Interviewer: The target is the stress response translation initiation inhibitor YciH: MNHRLVYSTDHGDERRREGASAALETEARPSPDGIVRVSREKTGRRGKTVTVVRGLGGNLASIAADLRKRCGTGGTAKDGVIEIQGDHADRVVARLQEQGHQVKRSGG

The starting minibinder is: SIEDYDLDTFEEWVSGMVRPRRQRRRLRRLMRRAKRTVVLSRRRRRLLEDLNLDFNDAWEALGGADAEADPLTPAQIRLQERFLDRLERILFQ

Here is the predicted structure of the unmutated complex.
Amino acid sequence: MNHRLVYSTDHGDERRREGASAALETEARPSPDGIVRVSREKTGRRGKTVTVVRGLGGNLASIAADLRKRCGTGGTAKDGVIEIQGDHADRVVARLQEQGHQVKRSGG
Amino acid sequence: SIEDYDLDTFEEWVSGMVRPRRQRRRLRRLMRRAKRTVVLSRRRRRLLEDLNLDFNDAWEALGGADAEADPLTPAQIRLQERFLDRLERILFQ
């Protein structure tokens, strides 16, 4: 055990130093019914459309990074919620379903 | 709202829309410098929010959200350049 921990914490993994730290900080609890909910919401001064993902458990930072790449846009994972800039609800639902999640559209 | 906008949040929001490697490198350099040197006033936060919204609208209008739109069109490249020029002015003017 100790020898393995020394190797895993010390050597050869730059992702682990930065990415792993962020990933561990954003572990989220899934919704009680196991359903991930995707909605379009308007936010900010100009009523900007944001695609919002709620009820998703696990490493939200990693999932948000994947969704940003798939949608070609920006977004964040904060306070247990993923936000993707723009109206991408259909694409987000499809991607999360590909990953094995039970997903419902809410609000439209 | 504009009161909670910080430079890390701004960079995260726009990063998916800045696609060419050269332009991503420029974005990172501008943001790294800004985090060391810029006091983020309420006015500057408002300008950054407006810039993000303008960039997002223009990017989507040019088909930027379509993952199959690689490589970028000349119009998309010009948009990337205008965004970064405006960002630099907002941060360091």

Designer: All structures and binding outcomes here are computed predictions, and none has been measured.

Interviewer: What is the verdict on p.Leu53Phe: tighter, looser or the same?

Designer: Tighter, by prediction, so it becomes the parent. In binder helix 3, leucine rests against target Arg46, whereas phenylalanine lies against target Thr43 and Lys48. The ring may cover their nonpolar portions better. Binder Trp13 and Glu60 also gain hydrogen bonds, to target Gln85 and His88 respectively.

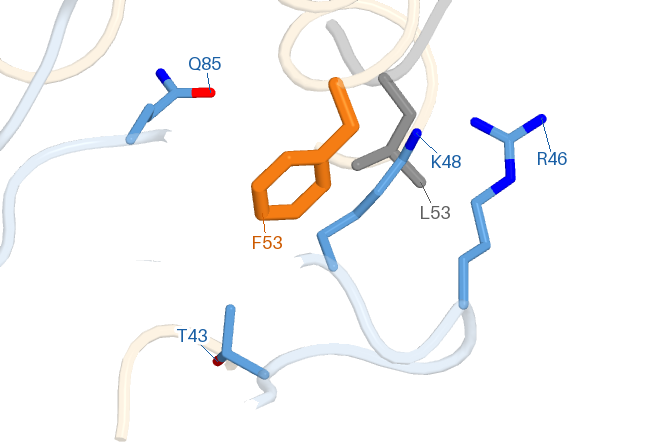
Close-up of p.Leu53Phe with target Thr43, Arg46, Lys48 and Gln85; the old side chain is gray, the new one orange and target residues blue. These views use one predicted model apiece and draw its polar contacts as dashes; the text goes by what most predictions agree on, which may be fewer bonds.

Interviewer: Is the p.Glu12Gln variant going to bind worse?

Designer: No, about equally in the model, and the parent stays. This helix 1 position loses a salt bridge to target Arg68 and a hydrogen bond to Thr76, but still packs against Thr76 and bonds to the Ala77 backbone. A new salt bridge between binder Asp50 and target Arg46 may compensate.

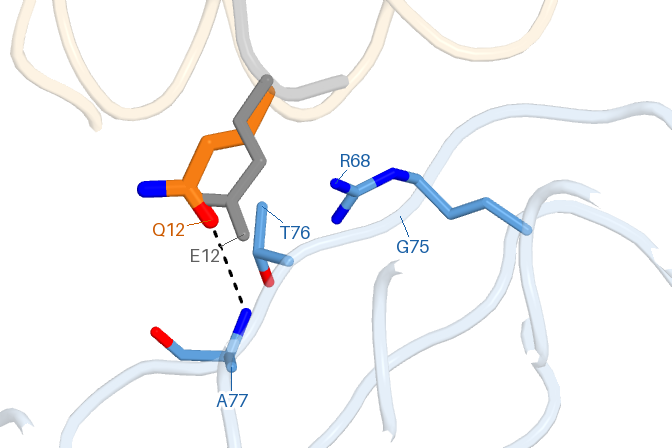
Close-up of p.Glu12Gln with target Arg68, Gly75, Thr76 and Ala77.

Interviewer: How would the binder fare with p.Thr9Tyr/p.Gly16Ser/p.Asn56Leu/p.Trp59Ser?

Designer: Likely far worse, with no reliable placement on the target. In the parent, Thr9 and Gly16 only graze the target, while Asn56 hydrogen-bonds to target Thr73 and Trp59 to the Gly72 backbone. Losing those bonds could matter, but no single change can be blamed.

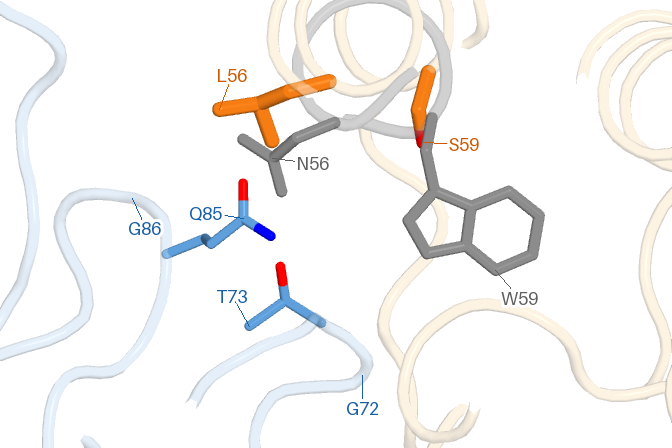
Close-up of p.Asn56Leu/p.Trp59Ser laid onto the parent's pose, with target Gly72, Thr73, Gln85 and Gly86.

Interviewer: Is binding lost with p.Phe53Val?

Designer: No, it is predicted to be preserved, though Phe53 stays. Valine keeps target Lys48 and trades Thr43 for Arg46. The hydrogen bonds that came with phenylalanine disappear, perhaps offset by new links to target Arg45 and Arg46. Evidently a ring is not essential here.

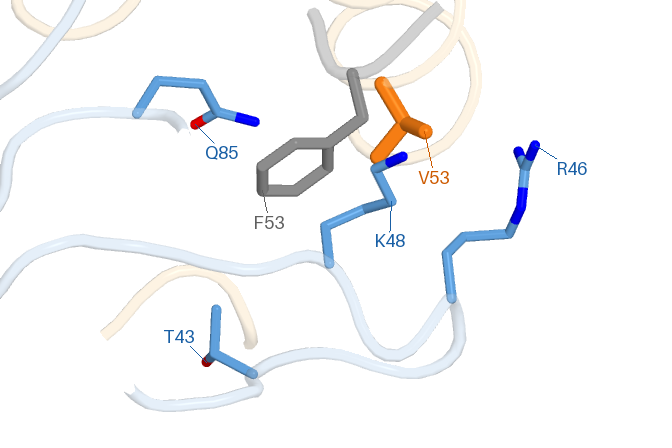
Close-up of p.Phe53Val with target Thr43, Arg46, Lys48 and Gln85.

Interviewer: Is p.Ser15Phe good or bad for binding?

Designer: Neither, by prediction, and it is not kept. This helix 1 serine only brushes target Arg68, and phenylalanine finds no lasting partner, so the extra nonpolar surface seems to go unused.

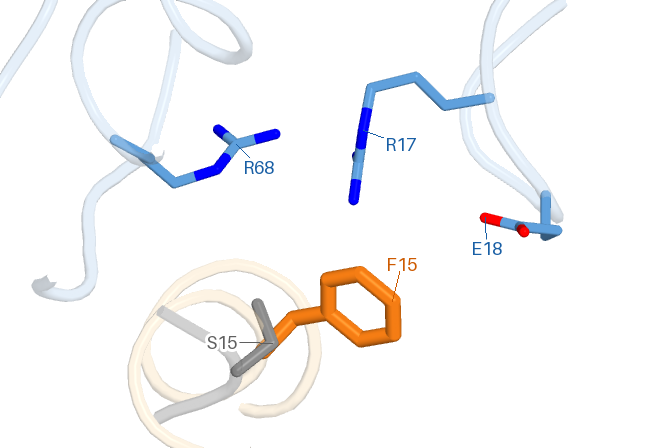
Close-up of p.Ser15Phe with target Arg17, Glu18 and Arg68.

Interviewer: Does p.Ile2Arg make a worse binder than the parent?

Designer: Yes, predicted binding is worse. Isoleucine, in the binder's opening loop, packs against target Thr43; arginine holds no stable contact. Binder Trp13 also loses its backbone bond to target Gln85. A positive charge may be unwelcome near this basic target loop.

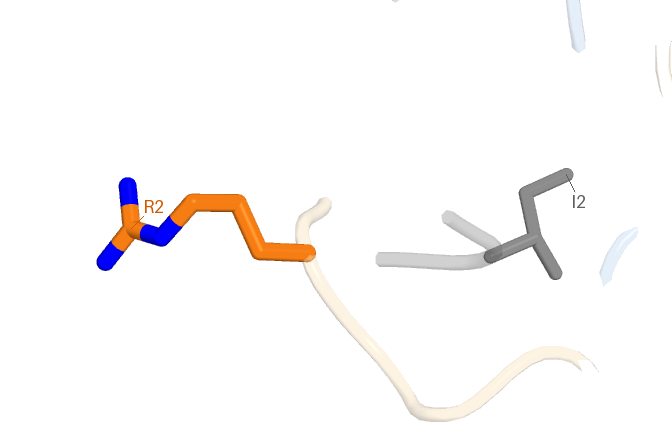
Close-up of p.Ile2Arg, with the old binder laid onto the new pose and no target residue close enough to draw.

Interviewer: Tighter, looser or the same with p.Asn56His?

Designer: Predicted tighter, making this the new parent. Both side chains, in helix 3, hydrogen-bond to target Thr73 and pack against Gln85. Elsewhere, a backbone bond from binder Arg46 to target Arg45 appears and the Glu60 bond goes. The ring may pack better, but the contacts do not clearly explain the gain.

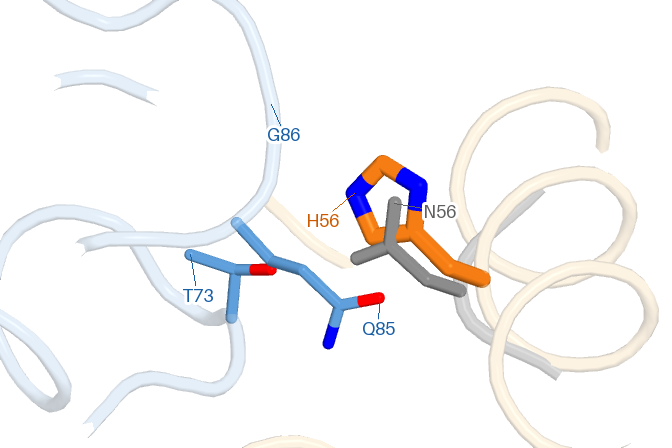
Close-up of p.Asn56His with target Thr73, Gln85 and Gly86.

Interviewer: Will the p.Phe53Met variant bind worse?

Designer: Yes, worse in the model. Methionine touches target Arg46 and Lys48, as valine does. Although binder His56 gains a bond to Lys48, hydrogen bonds to target Arg45 are lost, as is Trp13's packing against target Val50. Perhaps compact valine and rigid phenylalanine steady this site better than flexible leucine or methionine.

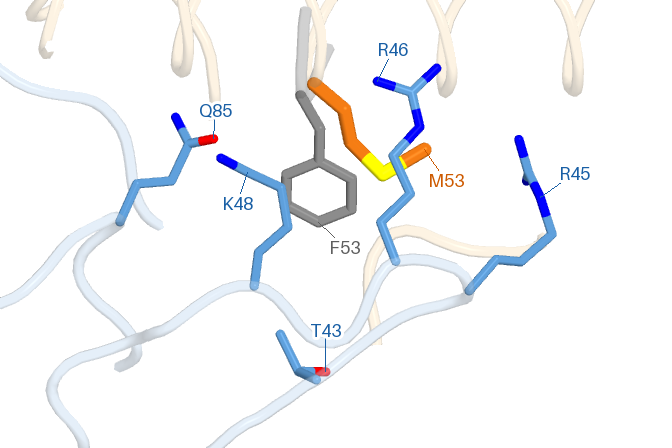
Close-up of p.Phe53Met with target Thr43, Arg45, Arg46, Lys48 and Gln85.

Interviewer: Were the binder to carry p.Glu60Leu, how would it compare?

Designer: Likely worse than the parent. This helix 3 glutamate only skims target Thr73 and His88, and leucine makes no lasting contact. A polar side chain may suit that polar edge, though such faint contacts explain little.

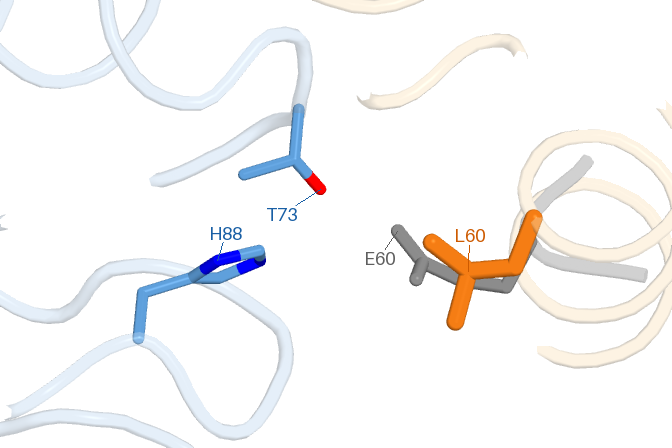
Close-up of p.Glu60Leu with target Thr73 and His88.

Interviewer: Does binding decline with p.Glu12Gln/p.Asp57Asn/p.Ala65Thr/p.Glu68Gln?

Designer: No, predicted binding improves, and all four changes enter the parent. The pose shifts. Binder Gln12 gives up the salt bridge to target Arg68 and pairs backbone to backbone with Gly75. Asn57 loses aspartate's salt bridges to target Arg46 and Lys48, and binder position 68 has no stable contact either way.

In a binder loop, Thr65 packs against target His88 and makes a backbone bond to Arg91, both of which alanine only grazes. Binder Asp4 and Trp13 gain contacts with target Lys78 and Lys48, while Phe53 leaves Thr43 and His56 leaves Thr73. Since p.Glu12Gln alone is neutral on an earlier parent, the credit belongs to the combination.

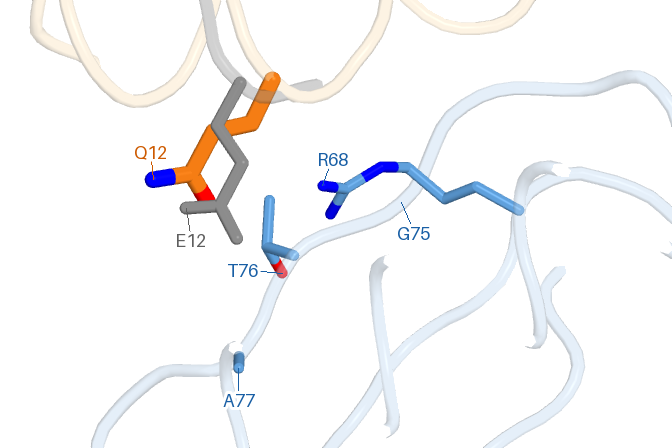
Close-up of p.Glu12Gln with target Arg68, Gly75, Thr76 and Ala77.

Interviewer: Good or bad for binding: p.Glu49Gln?

Designer: Very bad, by prediction: no dependable pose remains. Glu49, in helix 3, packs against target Arg45, bonds to its backbone and forms a salt bridge with it. Glutamine has nearly the same shape, so the negative charge is probably what matters.

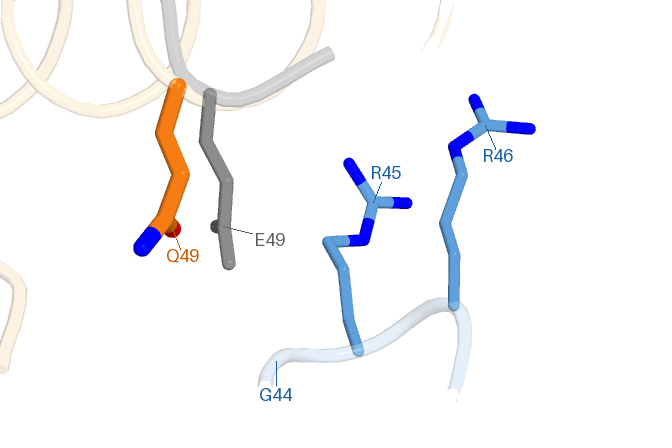
Close-up of p.Glu49Gln with target Gly44, Arg45 and Arg46.

Interviewer: Is the binder worse after p.Asp4Gly/p.Gln12Arg/p.Arg46Lys/p.Glu49Lys?

Designer: Yes, far worse in the model, with no trustworthy pose. In the parent, Asp4 and Gln12 make backbone bonds to target Lys78 and Gly75, while binder Arg46 and Glu49 lie against target Arg45. Reversing Glu49's charge is a plausible cause, since merely removing it is so costly, but the other changes may contribute.

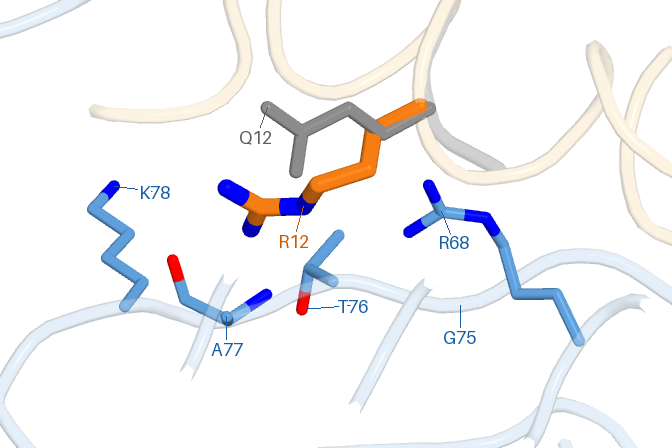
Close-up of p.Gln12Arg laid onto the parent's pose, with target Arg68, Gly75, Thr76, Ala77 and Lys78.

Interviewer: What is the verdict on p.His56Tyr?

Designer: Tighter, the model says, and it becomes the parent. Histidine packs against target Gln85; tyrosine keeps that contact, extends over Gly86 and hydrogen-bonds to His88. Binder Asn52 also gains a bond to target Lys48. A longer ring with a polar tip appears to suit this site.

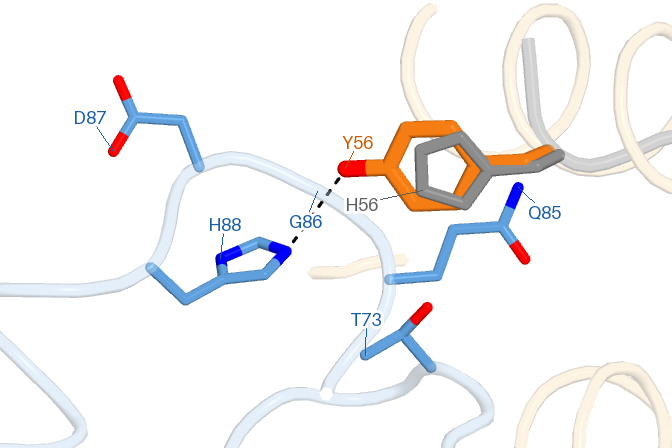
Close-up of p.His56Tyr with target Thr73, Gln85, Gly86, Asp87 and His88.

Interviewer: Is p.Gln12Asn/p.Trp13Phe/p.Asn52Tyr/p.Thr65Ala going to bind worse?

Designer: Yes, predicted far worse, without a credible placement. The parent's Trp13 spreads across the target's sheet, including Val50, Gly75, Thr76, Glu83 and Gln85, and a smaller ring might leave a gap. But Asn52 bonds to target Lys48 and Gln85, and Gln12 and Thr65 make contacts too, so the cause is unresolved.

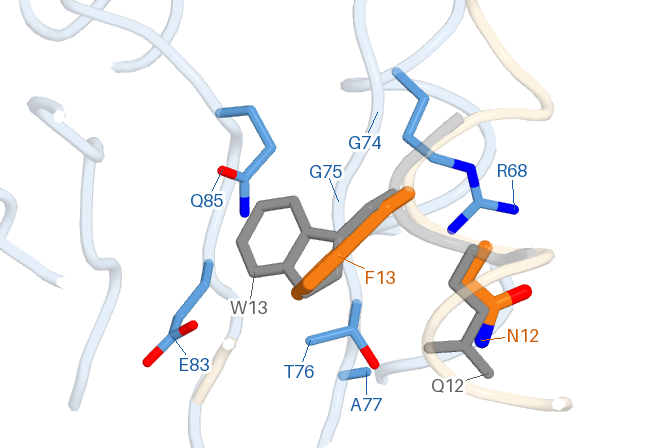
Close-up of p.Gln12Asn/p.Trp13Phe with target Arg68, Gly74, Gly75, Thr76, Ala77, Glu83 and Gln85.

Interviewer: How would p.Ile2Lys/p.Asp54Lys/p.Gly64His/p.Thr65Asn fare?

Designer: Likely far worse than the parent. Lys54 loses aspartate's salt bridge to target Arg46. Asn65 gives up target His88 and Arg91 and merely brushes Gly72. Lys2 and His64 replace faint contacts with nothing stable. Charge repulsion and a disturbed loop are both plausible, and this variant cannot separate them.

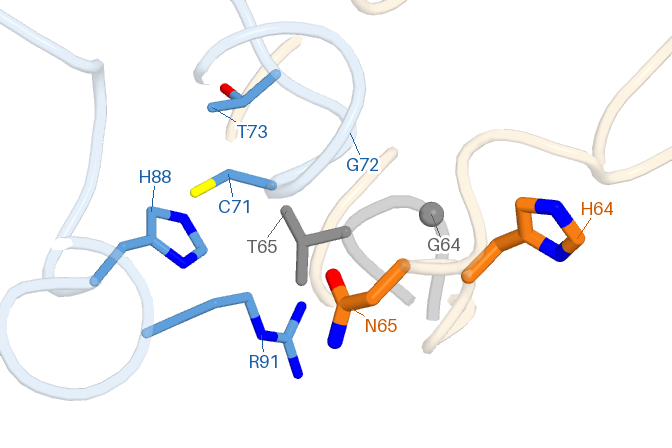
Close-up of p.Gly64His/p.Thr65Asn with target Cys71, Gly72, Thr73, His88 and Arg91.

Interviewer: Is binding lost with p.Gly64Tyr?

Designer: Yes, predicted binding declines sharply. This loop glycine hardly reaches target Gly72, and tyrosine settles on nothing. Yet binder Tyr56 loses its bond to target His88, and Thr65 loses both His88 and Arg91. Glycine may permit a backbone shape that positions its neighbors.

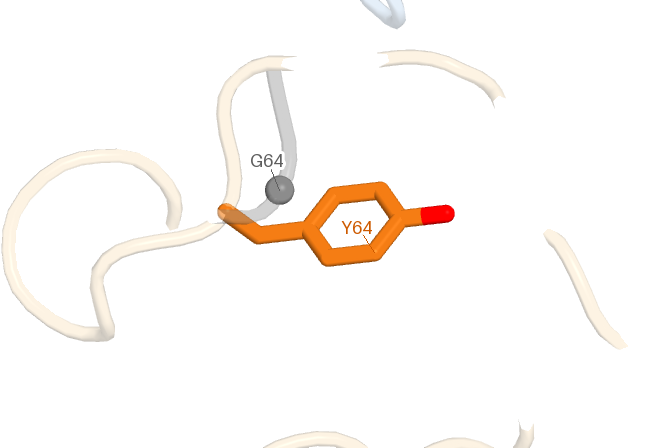
Close-up of p.Gly64Tyr, with no target residue close enough to draw.

Interviewer: Which design is best overall?

Designer: The one carrying p.Glu12Gln/p.Leu53Phe/p.Asn56Tyr/p.Asp57Asn/p.Ala65Thr/p.Glu68Gln, predicted to bind far better than the start, with a confidently modelled interface: SIEDYDLDTFEQWVSGMVRPRRQRRRLRRLMRRAKRTVVLSRRRRRLLEDLNFDFYNAWEALGGTDAQADPLTPAQIRLQERFLDRLERILFQ

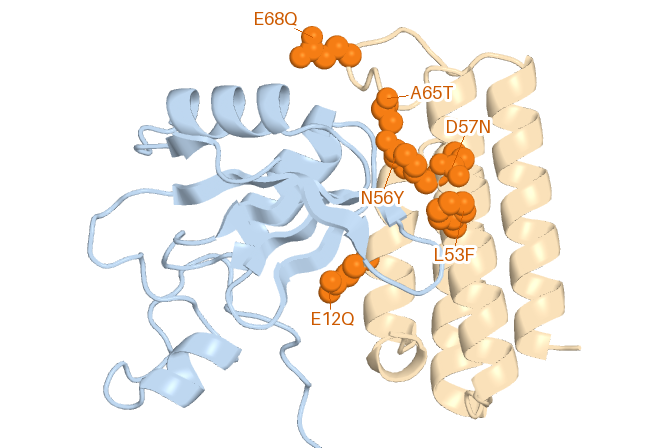
The whole final complex, with the target pale blue, the binder pale orange and side chains that differ from the start as orange spheres.

Interviewer: What does this target want from a binder?

Designer: The predictions favor acidic side chains facing the target's Arg45 and Arg46 loop. Binder Glu49 has the clearest support, with Asp50 and Asp54 adding salt bridges, although the acids at binder positions 12 and 57 are dispensable.

On helix 1, the modelled interface rests on Trp13 across the target's sheet, with Gln12 at target Gly75 and Met17 at Thr73, though neither Trp13 nor Met17 is changed alone. On helix 3, the predictions favor phenylalanine or valine at 53, against target Lys48, and tyrosine at 56, reaching target His88. Asn52 and Trp59 supply further hydrogen bonds, and Gly64 with Thr65 appears to hold the following loop against target His88 and Arg91.

They argue against neutralizing binder Glu49, adding positive charge near the target's basic loop, and placing methionine at binder position 53, leucine at 60 or a bulky side chain at 64.